# Side-chain choices in a nanobody against a DUF6869 protein

The target was a DUF6869 domain-containing protein from Alphaproteobacteria.

Target sequence: MTEEDIHQLAQDYMGYFTRGADAQQAQFRAVETLWRLCRDDAALGFKVIWEAVNLVEADNMKALAFLGTGPLEDLINFHGGEMLGRLIEAARENANFCVALSCVWRNAVSEQAWGTLDGALPEIRASHGRVQAL

Starting nanobody (VHH): QVQLQESGGGLVQPGGSLRLSCAASGSISDMIAIGWYRQDPGKGRELVALIISRRLIDYAGSVKGRFTISRDNAKNTVYLEMSSLKPEDTAVYYCNALRREGRGYLKDFWGQGTQVTVSS

Co-folded model of the target and the binder:
Amino acid sequence: MTEEDIHQLAQDYMGYFTRGADAQQAQFRAVETLWRLCRDDAALGFKVIWEAVNLVEADNMKALAFLGTGPLEDLINFHGGEMLGRLIEAARENANFCVALSCVWRNAVSEQAWGTLDGALPEIRASHGRVQAL
Amino acid sequence: QVQLQESGGGLVQPGGSLRLSCAASGSISDMIAIGWYRQDPGKGRELVALIISRRLIDYAGSVKGRFTISRDNAKNTVYLEMSSLKPEDTAVYYCNALRREGRGYLKDFWGQGTQVTVSS
């Protein structure tokens, strides 16, 4: 998979938010492809997600939630605690990534994974000065 | 299909308060985003407040500190408490929800809107 292929997949995954409803079919196919990447090649799945968070404006919280409730949950569930450490470091480096990771649902991951996220993310969100938690 | 019904709009003096409600015909607990947009005549809809992924809140800068979004999952209802209202807050307020359908389809739901008018 080339760098251009990674960029195209990220664009297609986010297409509803960047190009509108007409992009929904390409987006649907991208969801399936990214799910397989997250299962089978965690490093490549992460690269696509990283590209995707950088495609949207900081104020497009819906798009970030779409990443959090999908491929970020998949990476956590397929690869466990080693992947969590990498995701948390990515959240320190990038405010949009931090928001997307904060959108992971408690019920969608293990209790241990949730505990790690909930323990780390509040301080990271505060360091970026972004959003309030409920 | 989820239907959204707004209520609570009206005419109010500057400095006044209103509470908007948005009742959904189905569960709101699984929406990836739900909240409020507003629209002035001749302009596009702008964000007011969103609850994102059940736990994050995003407010437009112009309403921070004056408006509060909340939800009641048991009643499938989202609220917007508006205080210190200004003439600039005059708009039609729309409830909006975004749901992931199946693995990857996204579906936006919009209410019909409720008019808020702030004038003396």

Numbering runs sequentially along each chain, without an antibody scheme, and residues belong to the binder unless labelled as the target's. All structures and binding outcomes here came from computation, not measurement.

In the starting model, the nanobody's CDR3 loop lay against helices bearing target Tyr16, Phe17, Lys62 and Phe66. CDR1 reached target Thr69 and Trp105, while CDR2 met target Met61, Ser102 and Cys103 and paired its backbone with target Gln132 and Leu134.

## Trial 1

Asn96Gln + Tyr105Phe + Leu106Phe underperformed the starting design in silico and was dropped. The longer Gln96 lost the hydrogen bond to target Lys62. Phe105 moved from target Gln24 to target Phe28 and Val31, while Phe106 kept its aromatic neighbours but lost the backbone bond to target Gln24. Ser53 and Arg100 also lost hydrogen bonds, and these losses may have outweighed Arg100's new salt bridge to target Glu73.

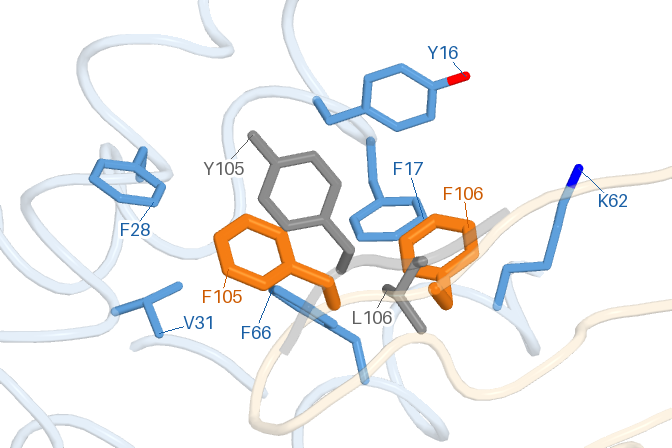
Leu106Phe and Tyr105Phe near target Phe17, Phe28 and Phe66, with the old binder laid onto the new pose, old side chains gray, new ones orange and target residues blue. These views use one predicted model apiece and draw its polar contacts as dashes; only those that persist from model to model count as bonds in the text.

## Trial 2

Asp30Phe + Leu106Trp + Asp108Tyr was a far poorer predicted binder than the start. It yielded no reliable pose, so its contacts were unknown. Removing Asp108's salt bridge to target Lys62, or crowding tryptophan into Leu106's aromatic surroundings, could have contributed.

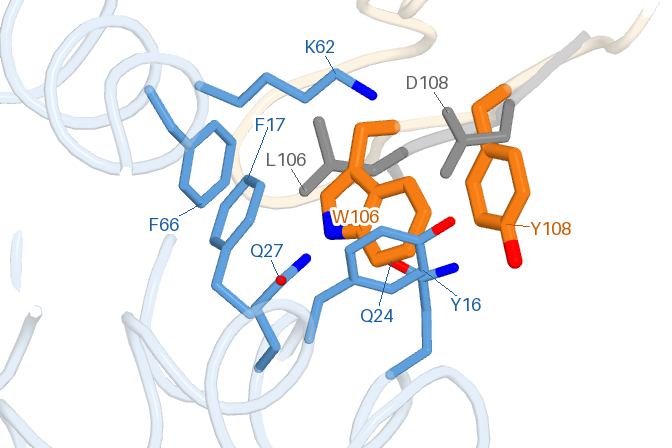
Leu106Trp and Asp108Tyr laid onto the earlier design's pose, near target Tyr16, Lys62 and Phe66.

## Trial 3

Tyr105Leu matched the starting design in silico and was not kept. Leucine rested against target Gln24 as tyrosine had, suggesting that this contact needed neither a ring nor a hydroxyl.

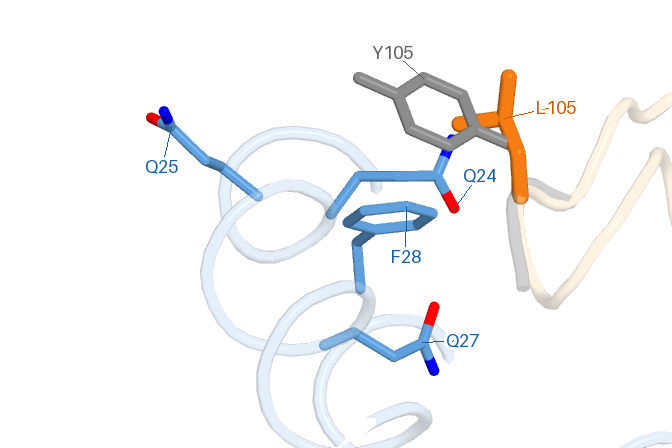
Tyr105Leu beside target Gln24, Gln27 and Phe28.

## Trial 4

Ile52Leu + Asn96Asp + Leu98Ala outperformed the start in silico and became the best design so far. Asp96 turned a hydrogen bond with target Lys62 into a salt bridge, adding a complementary charge without extra length. The smaller Ala98 still touched that lysine but gave up target Phe17, and Leu52 stayed against target Met61. The salt bridge was a plausible source of the gain, although no mutation was tested alone.

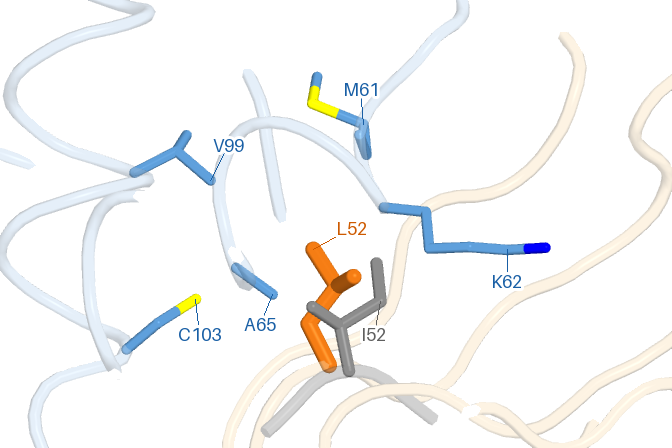
Ile52Leu near target Met61, Lys62 and Cys103.

## Trial 5

Arg55Leu + Tyr59Asn + Tyr105Gln was a poorer predicted binder than the trial 4 design. Arg55 had formed a salt bridge with target Asp118 and hydrogen bonds to the backbone of target Ser102 and Leu134; leucine offered only packing. Asn59 left target Gln132, and Gln105 left target Phe28. New backbone bonds from neighbouring CDR2 residues apparently did not compensate.

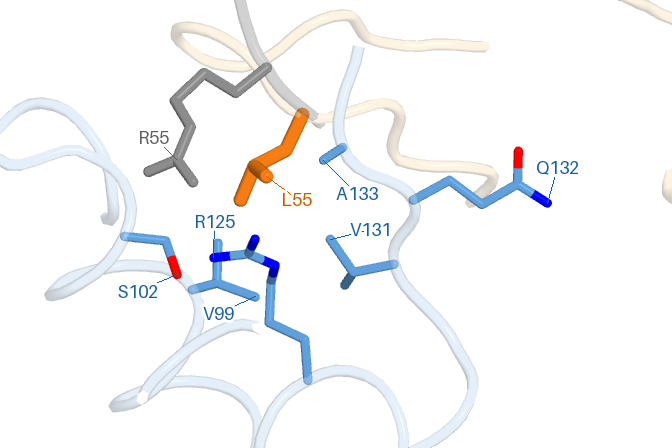
Arg55Leu near target Val99, Ser102 and Arg125, with the old binder laid onto the new pose.

## Trial 6

Ala33Ser + Leu52Phe + Arg54Gln underperformed the best design so far in silico. Phe52 reached beyond target Met61 to target Val99, Cys103 and Val131, and Gln54 stayed against target Trp105, but Ser33 only grazed target Lys62, where alanine had packed. The added polarity at 33 or bulk at 52 may have cost more than the new contacts returned.

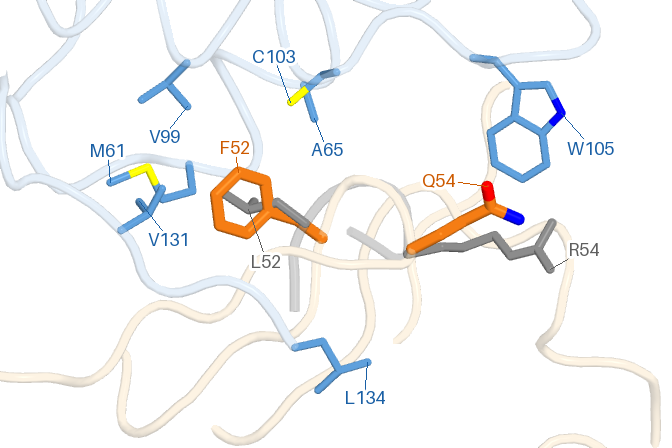
Leu52Phe and Arg54Gln near target Met61, Val99 and Trp105.

## Trial 7

With Ile32Thr + Arg54Lys + Tyr105Phe, the design became a poorer predicted binder. Ile32 had spanned target Ala65, Phe66, Thr69 and Trp105, whereas the smaller, more polar threonine reached only the alanine. Lys54 retained target Trp105, and Phe105 shifted from target Phe28 to target Tyr16 and Gly20. Reduced hydrophobic coverage at 32 was one likely cost.

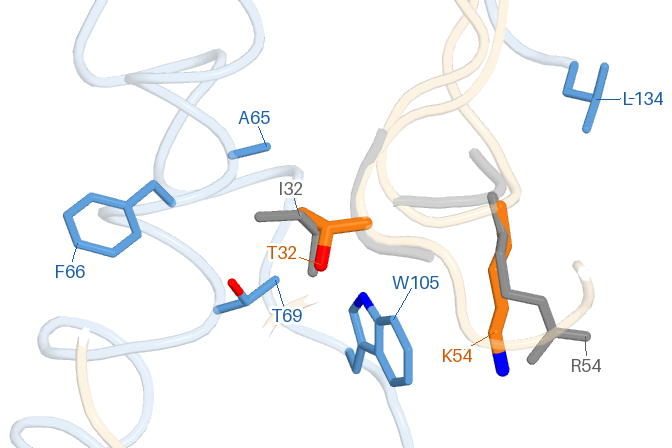
Ile32Thr and Arg54Lys near target Ala65, Phe66 and Trp105.

## Trial 8

Ile32Leu + Leu50Phe + Tyr105Asp underperformed the best design so far by a wide margin in silico. Leucine, branched differently from isoleucine, lost target Phe66 and Trp105. Phe50 found no lasting partner, and Asp105 merely brushed target Phe28, a poor chemical match for a carboxylate. Salt bridges gained elsewhere seemed unable to offset the lost packing.

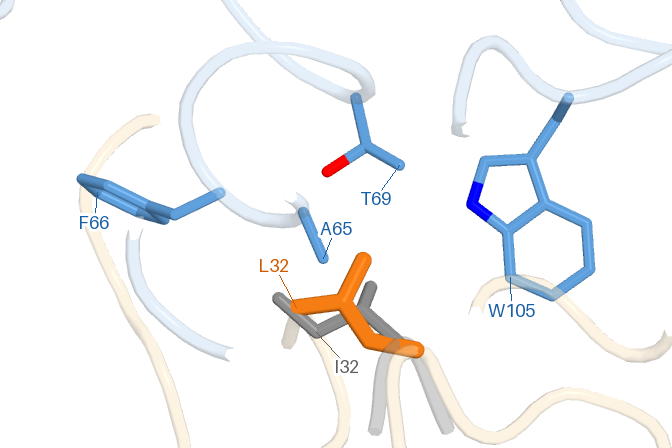
Ile32Leu among target Ala65, Phe66, Thr69 and Trp105.

## Trial 9

Ile32Thr + Leu56Pro + Tyr105Arg gave a much poorer predicted binder. It could not be placed confidently on the target, leaving the cause uncertain. Leu56 had touched target Ser102, Arg125 and Val131, and proline might have distorted this stretch, whose flanking residues paired with the target backbone.

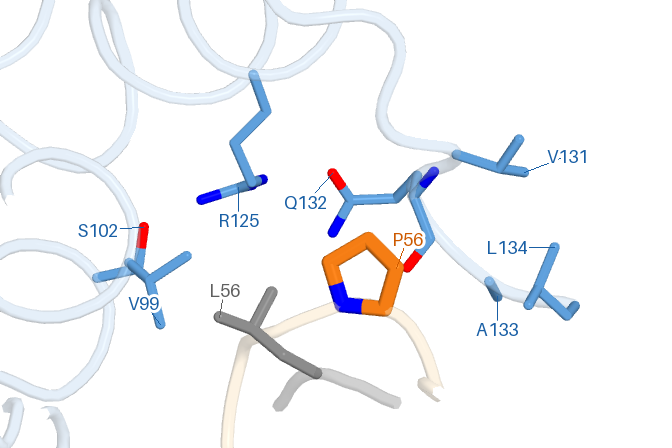
Leu56Pro near target Ser102, Arg125 and Val131.

## Trial 10

Ser53Trp + Asp58Met + Arg103Met markedly underperformed the trial 4 design in silico. Both methionines kept their predecessors' packing partners. Trp53, however, traded serine's hydrogen bond and packing with target Cys103 for contact with target Trp105, and Ile32 lost target Phe66. The indole was probably too large for serine's niche.

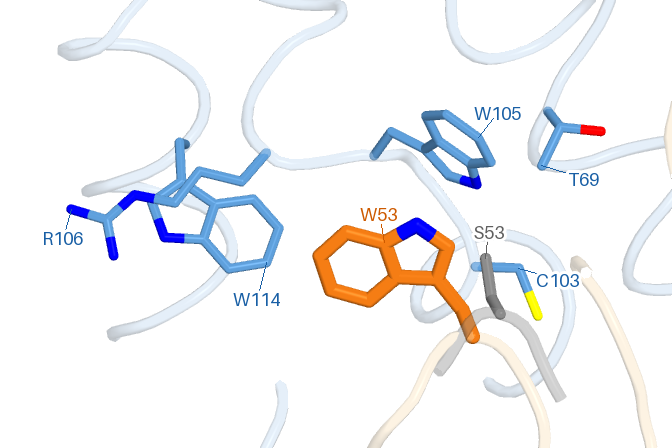
Ser53Trp near target Cys103 and Trp105.

## Trial 11

Ala33Asp + Arg54His + Arg55Tyr was a far poorer predicted binder than the best design so far. Tyr55 preserved the bonds to the target backbone but lost target Trp114 and the salt bridge to target Asp118. His54 remained against target Trp105. Asp33 touched target Lys62 without forming a salt bridge, so it may have buried a charge for little return.

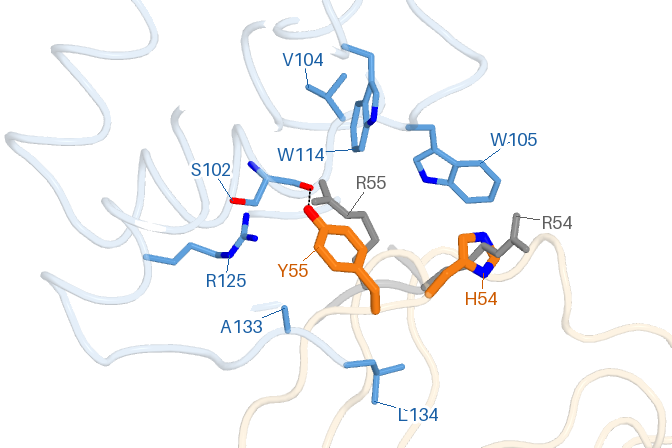
Arg55Tyr and Arg54His near target Ser102, Trp105 and Trp114.

## Trial 12

Asp58Tyr outperformed the trial 4 design in silico and was carried forward. Both side chains contacted target Met61, and framework Leu47 now joined them. This single mutation accounted for the gain, presumably because an uncharged side chain suited the nonpolar methionine better than a carboxylate did.

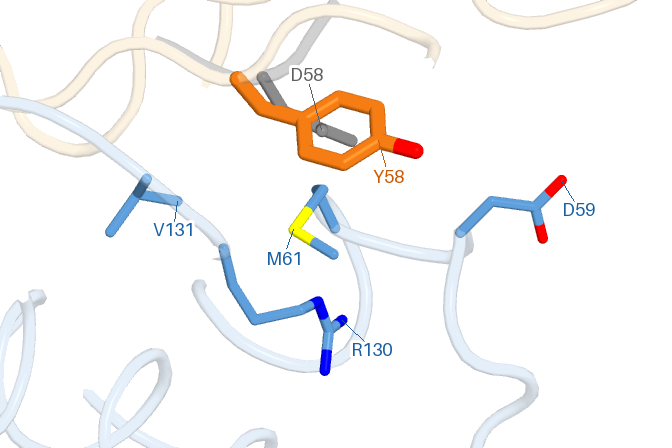
Asp58Tyr near target Asp59, Met61 and Arg130.

## Trial 13

Arg54Gln + Tyr105Phe + Leu106Gly performed about as well as the trial 12 design in silico and was set aside. Glycine surrendered leucine's contacts with target Phe17, Lys62 and Phe66, but both Phe105 and Gly106 gained backbone hydrogen bonds to target Tyr16, perhaps balancing the loss. Gln54 kept contact with target Trp105.

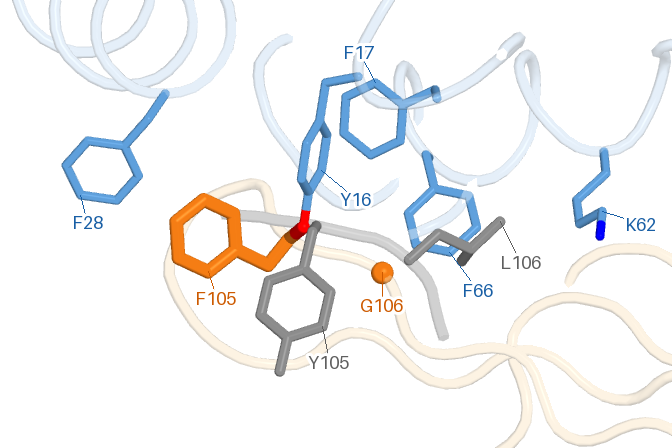
Leu106Gly and Tyr105Phe near target Tyr16, Phe17 and Phe28.

## Trial 14

Met31Lys + Arg54Leu + Leu106Val left predicted binding essentially unchanged and was not adopted. Position 31 still only skimmed target Trp105, while Leu54 leaned on that ring as arginine had. Val106 lost target Lys62 but retained target Phe17 and Phe66, so a smaller aliphatic group appeared adequate.

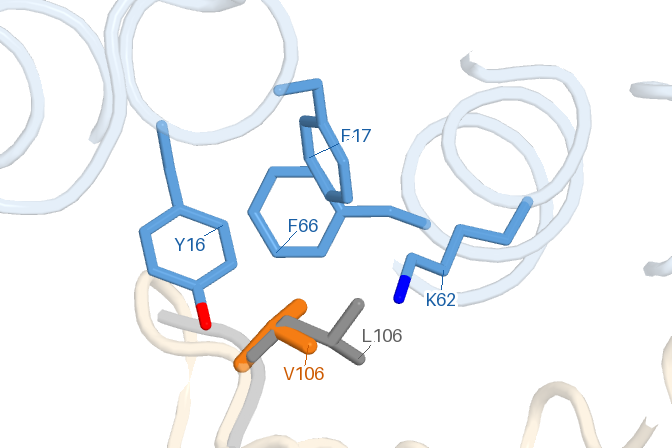
Leu106Val near target Phe17, Lys62 and Phe66.

## Trial 15

Ala33Asp + Ile57Trp + Tyr58Trp greatly underperformed the best design so far in silico. Trp57 maintained backbone pairing with target Gln132, and Trp58 spread from target Met61 to target Asp59 and Val131. Asp33 hardly reached target Lys62, and Ile51, Tyr59 and Leu106 lost some packing. The contacts identified no single cause, though Ala33Asp had also featured in trial 11's large decline.

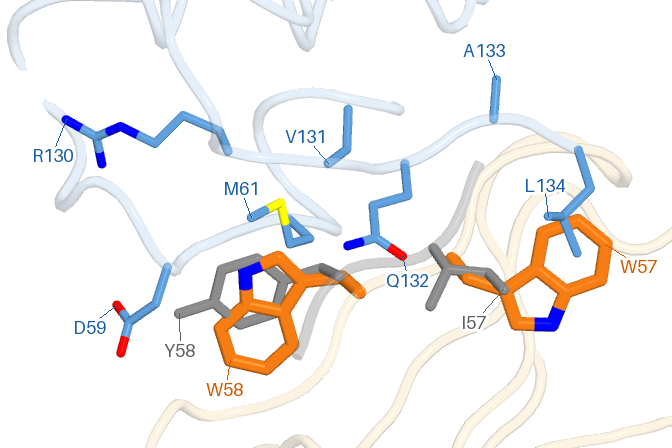
Ile57Trp and Tyr58Trp near target Met61, Gln132 and Leu134.

## Trial 16

Ser53Pro + Arg54Asn + Glu101Asp produced a better predicted binder, which replaced the trial 12 design. Pro53 gave up serine's hydrogen bond but nestled against target Cys103 and Trp105. Where Arg54 had leaned on target Trp105, Asn54 touched target Trp114 and hydrogen-bonded to the backbone of target Ser102, Val104 and Arg106. Its short amide, both donor and acceptor, seemed well suited to that backbone. Position 101 made no lasting contact before or after, so the CDR2 pair probably drove the gain, though their effects were not separated.

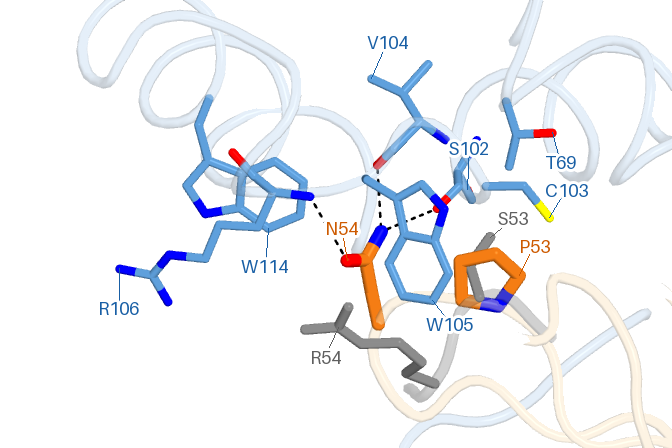
Arg54Asn and Ser53Pro near target Ser102, Val104, Trp105 and Arg106, with the old binder laid onto the new pose.

## Trial 17

Asp30Lys + Tyr58Asn + Tyr59Ser was level with the trial 16 design in silico and was not kept. Asn58 retained target Met61 and added a hydrogen bond to the backbone of target Arg130, possibly offsetting Ser59's loss of target Gln132 and Leu47's loss of target Met61. Position 30 stayed at the fringe of target Trp105 despite its reversed charge.

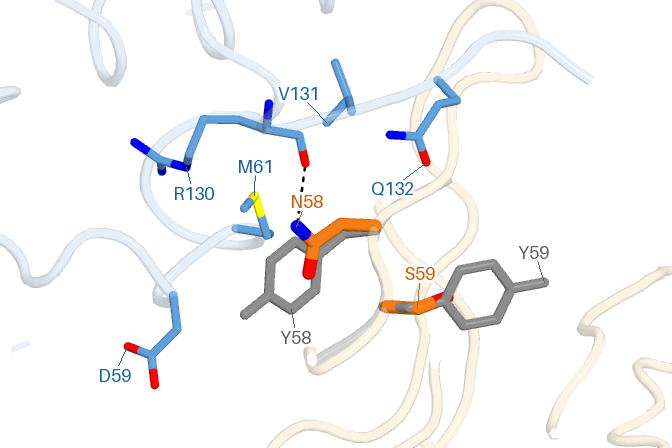
Tyr58Asn and Tyr59Ser near target Met61, Arg130 and Gln132.

## The resulting design

The best design overall came from trial 16 and carried Ile52Leu + Ser53Pro + Arg54Asn + Asp58Tyr + Asn96Asp + Leu98Ala + Glu101Asp. It was a far better predicted binder than the start, with a confidently modelled interface.

Final sequence: QVQLQESGGGLVQPGGSLRLSCAASGSISDMIAIGWYRQDPGKGRELVALILPNRLIYYAGSVKGRFTISRDNAKNTVYLEMSSLKPEDTAVYYCDAARRDGRGYLKDFWGQGTQVTVSS

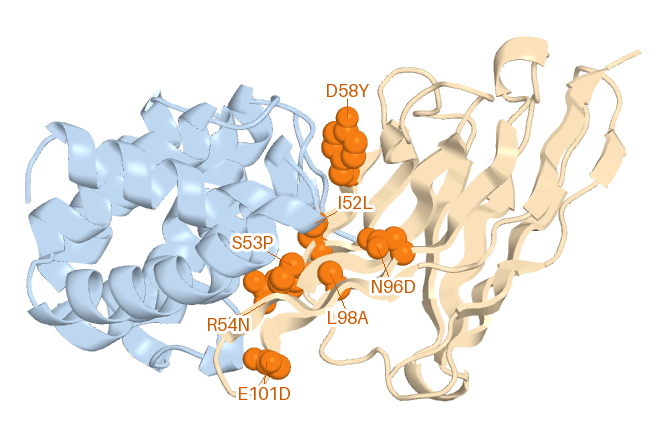
The whole final complex, with the target pale blue, the binder pale orange and side chains that differ from the start as orange spheres.

## What this target wants from a binder

The predictions favored acidic side chains at 96 and 108 around target Lys62, with alanines at 33 and 98 alongside. Isoleucine at 32 covered target Ala65, Phe66 and Thr69, and Arg100 hydrogen-bonded to target Tyr13 and Phe66.

In CDR2, they favored leucine at 52 and an uncharged residue at 58 against target Met61, either tyrosine or, in one combination, asparagine. Compact Pro53 and Asn54 together suited the target segment from Ser102 to Arg106, while Arg55, Leu56 and Ile57 held the backbone pairing with the target's tail. Positions 30 and 31 appeared tolerant, as did 105 for leucine or phenylalanine and 106 for smaller residues.

The predictions disfavored combinations that put larger aromatics at 50, 52, 53, 57 or 106, aspartate at 33, proline at 56 or a charge at 105, or that replaced Ile32 or Arg55. Those mutations always came with others, so each remained a suspect rather than an isolated cause.